The target is a bacterial protein containing a DUF5069 domain. Its binding site combines a hydrophobic helical patch, several charged side chains and an exposed stretch of loop. The binder is a nanobody, and both chains are numbered sequentially rather than by an antibody scheme. All structures and outcomes here are model predictions, and experiments could show something different.

Target sequence: MDLRTSRPRSPYATVGGIRFLPRTIDKMRAHLSGTAGDYVAHTGASRTIFRLFGISSGTFEEIVKANQTDEEILVALMGVKKLTPAEIDRFSNGLFMRVACWWLRNDCDPS

Starting nanobody: QVQLQESGGGLVQAGGSLRLSCTYSGQPFFIISIGWFRQAPGKERETVATINSGRRSGQYADAVKGRFTISRDNAKDTVYLEMNSLKPEDTAVYYCASVDLDYSGTVETNWGQGTQVTVSS

A model of the two together, with the target as the first chain:
Amino acid sequence: MDLRTSRPRSPYATVGGIRFLPRTIDKMRAHLSGTAGDYVAHTGASRTIFRLFGISSGTFEEIVKANQTDEEILVALMGVKKLTPAEIDRFSNGLFMRVACWWLRNDCDPS
Amino acid sequence: QVQLQESGGGLVQAGGSLRLSCTYSGQPFFIISIGWFRQAPGKERETVATINSGRRSGQYADAVKGRFTISRDNAKDTVYLEMNSLKPEDTAVYYCASVDLDYSGTVETNWGQGTQVTVSS
Repeated sequence: MDLRTSRPRSPYATVGGIRFLPRTIDKMRAHLSGTAGDYVAHTGASRTIFRLFGISSGTFEEIVKANQTDEEILVALMGVKKLTPAEIDRFSNGLFMRVACWWLRNDCDPS
Repeated sequence: QVQLQESGGGLVQAGGSLRLSCTYSGQPFFIISIGWFRQAPGKERETVATINSGRRSGQYADAVKGRFTISRDNAKDTVYLEMNSLKPEDTAVYYCASVDLDYSGTVETNWGQGTQVTVSS
């Protein structure tokens, strides 16, 4: 992912029902490849994902570095903290996430 | 509750430089935007420079582009404004402000108390 010339996925996108996770992965992949451009992968709204799994940004970086696909990353994250369907729904469809996604809605890949 | 405190203002000669600091405290989970605003005597408050969430670079008012640089140090919970090539028209009270989203979904704008910058010719 080269975020010097493109934008990360929509904040509304999901992996395993977890909203915002695809965007967070895109930023970290770009960081690891030295192609993050103006985007910062370890802070900002990405912290909502780190908090959800109870991990540091450094632990998230290690997980993304060690795995090739979004699904593999999700499996690894669930290995650190297993989330119930109710926890995923509350996170992805709660008022906080809806407002956060609205503020970021135009800062993503238009595709 | 987010609290903002500015420092680094003062008196400086035209052509000089100053660095303003804004330390924020409280535990906003998502700072949507943070930046610097100024109000000169008899004028309305205006935007100087802001940084949006997840970005390294700032956005600037035309009057300060190329002379001012906004930056953020997340380890110190501090936002800076480097002001170079200062002009008398930069004289104002400078305010730090943030737009914050809390866990309940409430968006709030929080302001510091301001710091005076005076540029003499």

In the starting design, CDR2 runs along the target's G37–V40 loop, while CDR1 and CDR3 cover helical residues including F96, A100 and W103. Each design is compared with the baseline, the best design so far, which is initially the starting nanobody.

## Design 1: G54L, S57G, Y103L

This combination is predicted to diminish binding sharply. In the baseline's CDR2, G54 forms a backbone hydrogen bond with target V40 and S57 bonds to target D38. In CDR3, Y103 bonds to and packs against target R51. The mutations add bulk at 54 and remove two hydroxyls, but no reliable pose emerges and their effects cannot be separated.

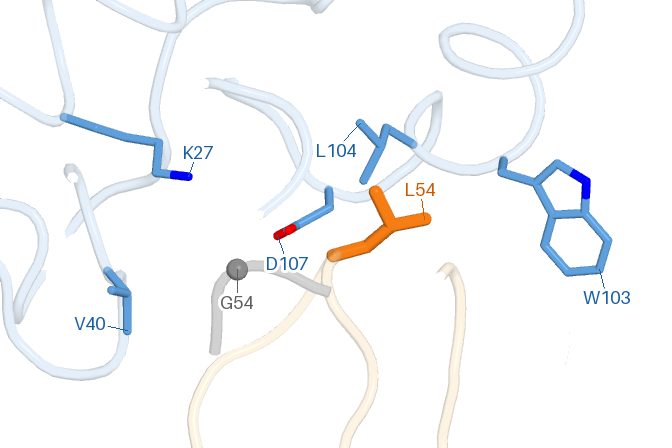
G54L, overlaid on the earlier pose near target K27, V40 and W103, with the old side chain gray, the new one orange and target residues blue. These views use one predicted model apiece and draw its polar contacts as dashes; the description keeps to bonds found in a majority of the models.

## Design 2: F30Y, G54L, R55K

The calculation disfavors these mutations. F30 of CDR1 lies among target A45, F96, A100 and L104, a nonpolar setting that may not suit a hydroxyl. Lysine keeps the charge of binder R55 but has fewer hydrogen-bond donors for target D38, Y39 and D107. With leucine again at 54 and the pose uncertain, no single cause stands out.

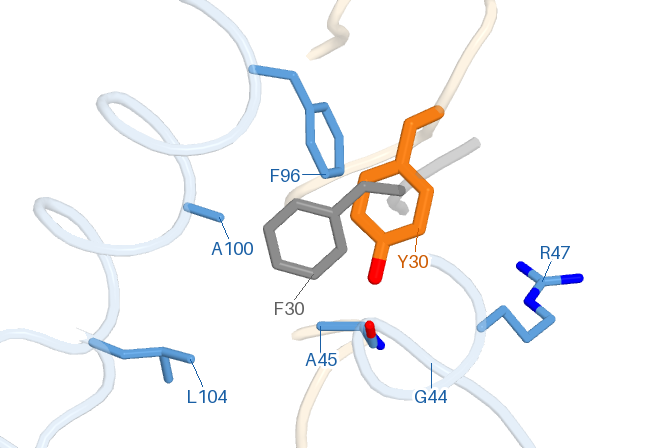
F30Y beside target A45, F96, A100 and L104.

## Design 3: R56G

R56G is predicted to bind far worse. This CDR2 arginine packs against target D38 and V40 and bonds to the backbone of G37, while its own backbone pairs with D38. The variant cannot be placed with confidence. Glycine probably costs both the side-chain contacts and some of the rigidity that keeps the backbones aligned.

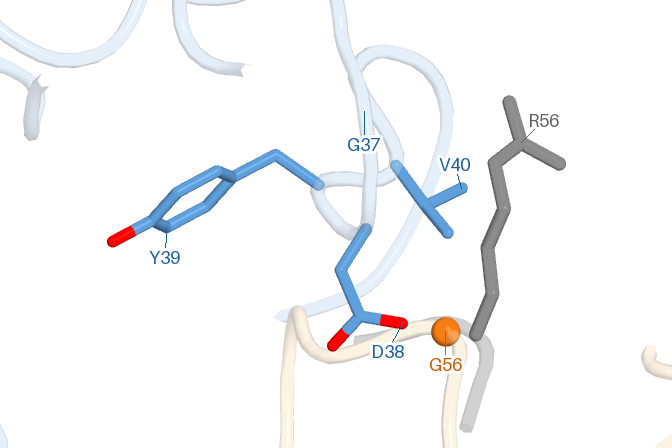
R56G, overlaid on the earlier pose beside target G37, D38, Y39 and V40.

## Design 4: G54R, D102E, S104G

Together these mutations are predicted to diminish binding. In CDR3, D102 and S104 only graze target F96 and L95, respectively. Arginine at 54 brings bulk and positive charge near target K27, a plausible liability, though an unresolved pose and two accompanying mutations leave that open.

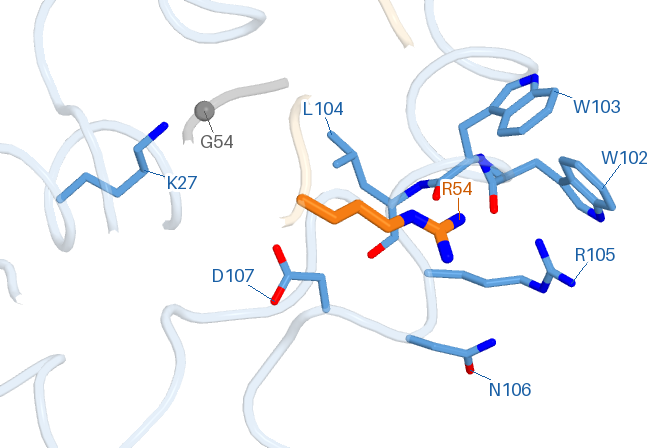
G54R, overlaid on the earlier pose near target K27, W103, L104 and D107.

## Design 5: F29L, S57R, D102S

This design is strongly disfavored by the calculation. F29 of CDR1 spreads its ring across target R47, T48, R51 and F96, a surface that leucine may cover less well. The design also replaces the hydroxyl that bonds to target D38 and removes a peripheral charge. It yields no dependable pose from which to apportion the loss.

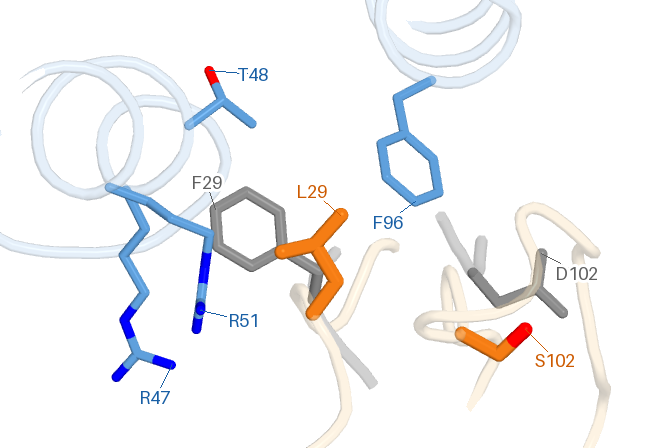
F29L and D102S, with target R47, T48, R51 and F96.

## Design 6: I32M

I32M is predicted to boost binding greatly. Isoleucine at this CDR1 position packs against target W103; methionine keeps that contact and adds a backbone hydrogen bond to it. Its flexible, unbranched side chain may let the loop settle closer to the tryptophan. Binder F30 also gains contact with target G44, while F29 loses its hold on target R47. This design becomes the baseline.

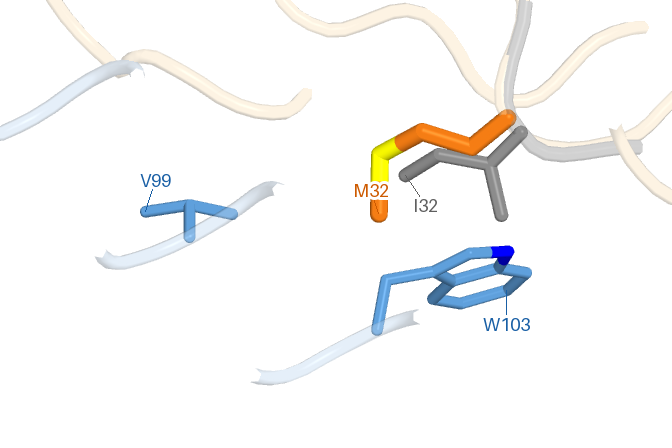
I32M beside target V99 and W103.

## Design 7: R55H

With R55H, the nanobody is predicted to bind much worse. Binder R55, although close to the like-charged target R7, forms salt bridges with D38 and D107 and a hydrogen bond with Y39. Histidine is shorter and mostly neutral, and in this baseline it apparently cannot replace those interactions. No convincing pose is found.

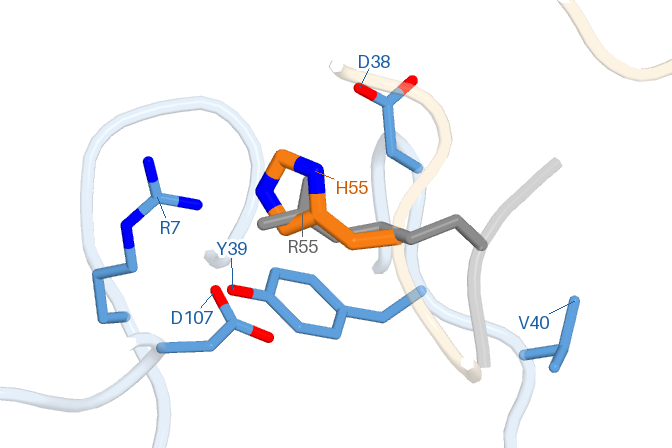
R55H among target R7, D38, Y39 and D107.

## Design 8: R55V

The calculation heavily disfavors R55V. Valine offers neither charge nor side-chain hydrogen bonds to the target aspartates that arginine engages. Its pose is uncertain, but the result suggests that nonpolar packing alone is insufficient here.

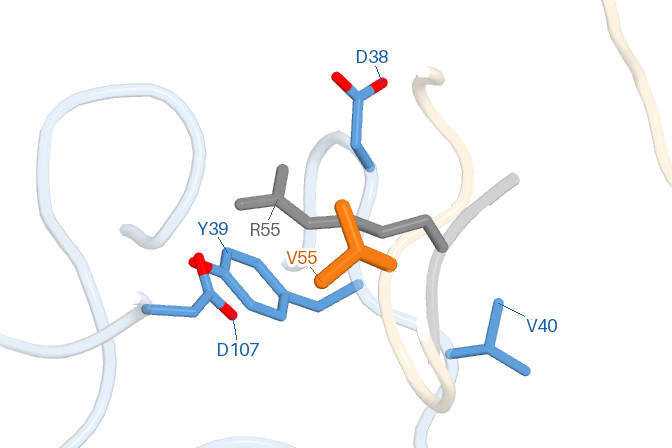
R55V near target D38, Y39, V40 and D107.

## Design 9: Y103W

Y103W is predicted to leave binding about the same. Binder Y103 now packs against target R51 and F96. Tryptophan keeps both contacts and reaches T48, while binder F29 gains contact with R51. The larger ring seems to fit without advantage, and tyrosine stays.

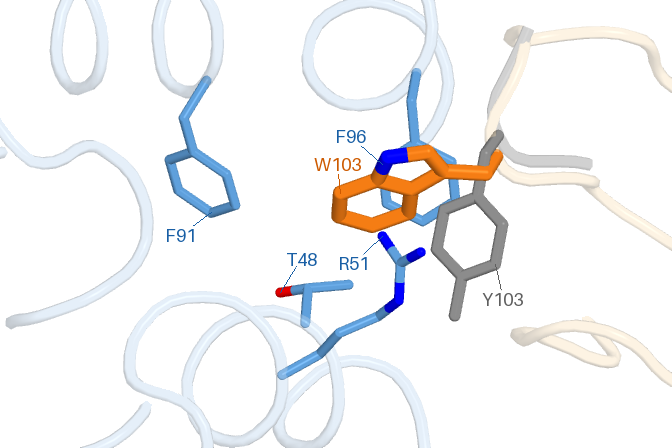
Y103W beside target T48, R51 and F96.

## Design 10: G105S

G105S is predicted to diminish binding. This CDR3 glycine merely brushes target L95, F96 and V99. Serine packs against L95 and bonds to the backbone of F96, and binder F29 regains its backbone bond to target R47. These added contacts do not explain the decline; the loop may need glycine's conformational freedom.

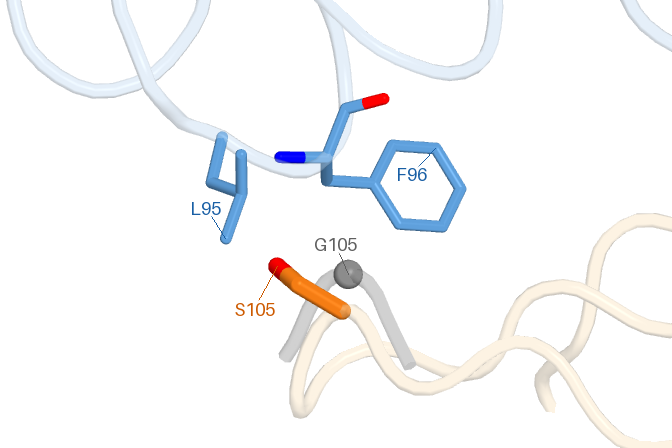
G105S next to target L95 and F96.

## Design 11: S53T, G54D, L101V

The calculation favors this combination. Binder D54 keeps the backbone bond to target V40, forms salt bridges with R23 and K27, and packs against L104, though it also approaches the like-charged D107. It bonds to the backbone of target A45, a role S53 held before, while T53 makes only light contacts.

In CDR3, V101 retains target F96 and V99 but no longer reaches A100. Elsewhere, binder F29 and M32 gain packing, while N74 and Y103 lose some. The salt bridges are an appealing explanation, but the gain belongs to the three mutations jointly, and all enter the baseline.

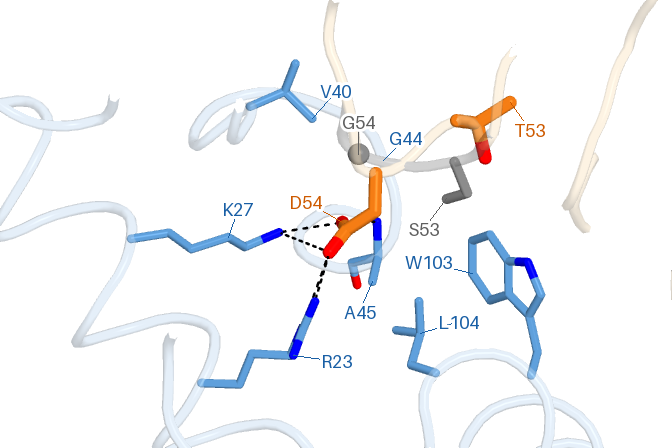
G54D and S53T among target R23, K27, V40, A45 and W103.

## Design 12: D54T, R56Q, G105R

This variant is predicted to bind far worse. It removes the carboxylate facing target R23 and K27, shortens the side chain lying along target D38 and V40, and puts a large cation beside the hydrophobic helix. Any of these could contribute, and no trustworthy pose is available to distinguish them.

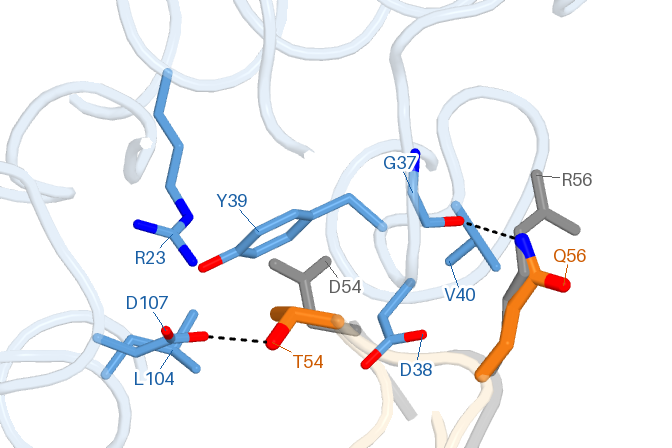
D54T and R56Q near target R23, G37, D38 and V40.

## Design 13: D54Q

D54Q alone is predicted to diminish binding steeply. Glutamine can form hydrogen bonds, but it is longer than aspartate and cannot make salt bridges with target R23 and K27. Although the pose is unresolved, this single mutation supports the inference that the pocket prefers a short, negatively charged side chain.

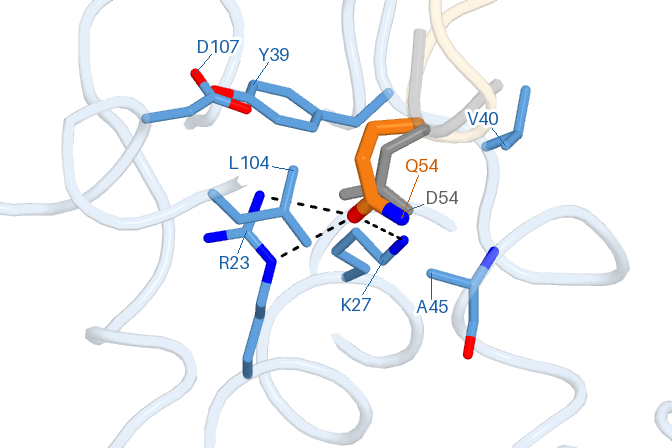
D54Q near target R23, K27, A45 and D107.

## Design 14: S57R

The calculation neither favors nor disfavors S57R. The binder's backbone bond to target D38 survives, while packing replaces the serine's side-chain bond. The backbone may therefore matter most here, and the arginine need not be the cause of the loss in design 5, which had a different baseline. Serine is retained.

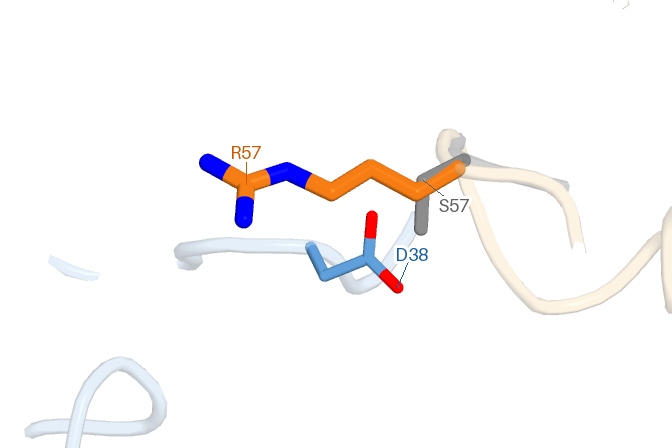
S57R beside target D38.

## Design 15: V101F

V101F is predicted to bind worse. Valine touches target F96 and V99, whereas phenylalanine touches only F96. Binder F29 gains contacts with target R47 and T48, but D54 loses its bond to target A45. The bulky ring may shift the nanobody enough to disturb CDR2.

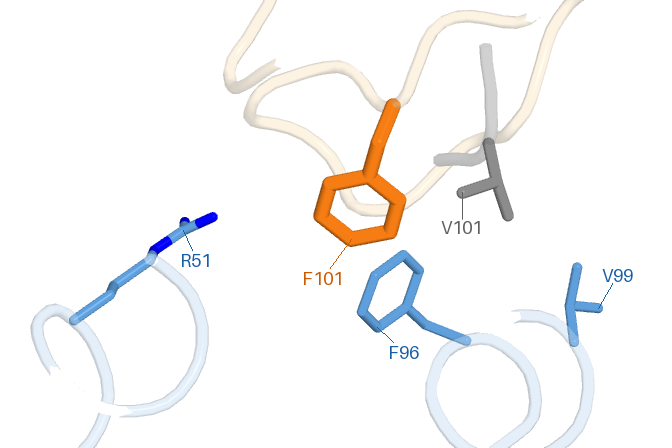
V101F beside target R51, F96 and V99.

## Design 16: R55H

On the present baseline, R55H is predicted to boost binding. Histidine replaces the salt bridges to target D38 and D107 with hydrogen bonds, packs against both and Y39, and removes the positive charge near R7. Binder F30 trades target G44 and F96 for F20, A100 and L104, while M32 loses contact with target V99.

This reverses the result of design 7, and the two backgrounds differ only at 53, 54 and 101. Perhaps D54 now anchors the loop well enough to make arginine's salt bridges dispensable. H55 joins the baseline.

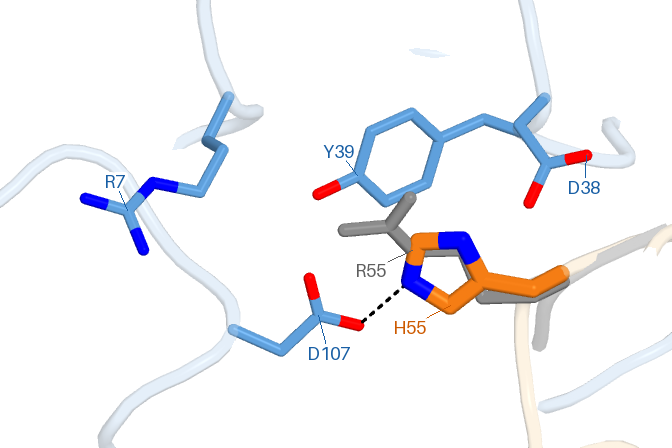
R55H among target R7, D38, Y39 and D107.

## Design 17: S104W

S104W is predicted to make little difference to binding. Like serine, tryptophan only skims target L95 and F96, so the extra hydrophobic surface appears to go unused. The baseline keeps serine.

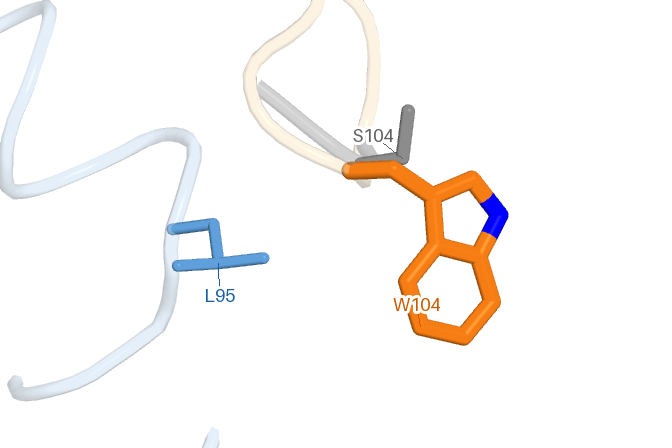
S104W near target L95.

## What the target wants

The best design overall is design 16, carrying I32M, S53T, G54D, R55H and L101V. It is predicted to bind far better than the starting nanobody, with a confidently modelled interface.

Final nanobody: QVQLQESGGGLVQAGGSLRLSCTYSGQPFFIMSIGWFRQAPGKERETVATINTDHRSGQYADAVKGRFTISRDNAKDTVYLEMNSLKPEDTAVYYCASVDVDYSGTVETNWGQGTQVTVSS

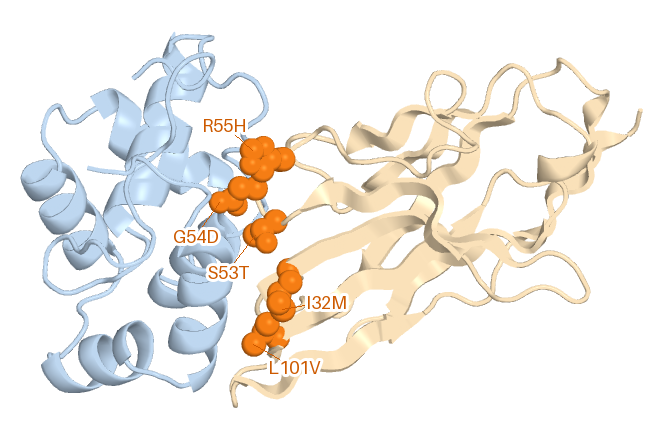
The final complex, with the target pale blue, the binder pale orange and side chains that differ from the start as orange spheres.

On the target's helical patch, the predictions favor hydrophobic side chains of the right shape. Binder F29 covers R51 and F96, F30 sits among F20, A45, A100, W103 and L104, and methionine at 32 meets W103. A compact valine suits position 101 better than phenylalanine, and either tyrosine or tryptophan serves at 103.

In CDR2, they favor aspartate at 54, facing target R23 and K27, and arginine at 56, lying along the target loop. Backbone hydrogen bonds from 54, 56 and 57 hold that loop, and T53 bonds to target W103 in the final model. Position 55 needs hydrogen-bonding groups for target D38 and D107, with histidine preferred to arginine only once T53, D54 and V101 are present.

The predictions argue against neutralizing D54, stripping the side chain from 56, placing valine at 55 or enlarging G105. Extra bulk at 57 or 104 brings no expected gain.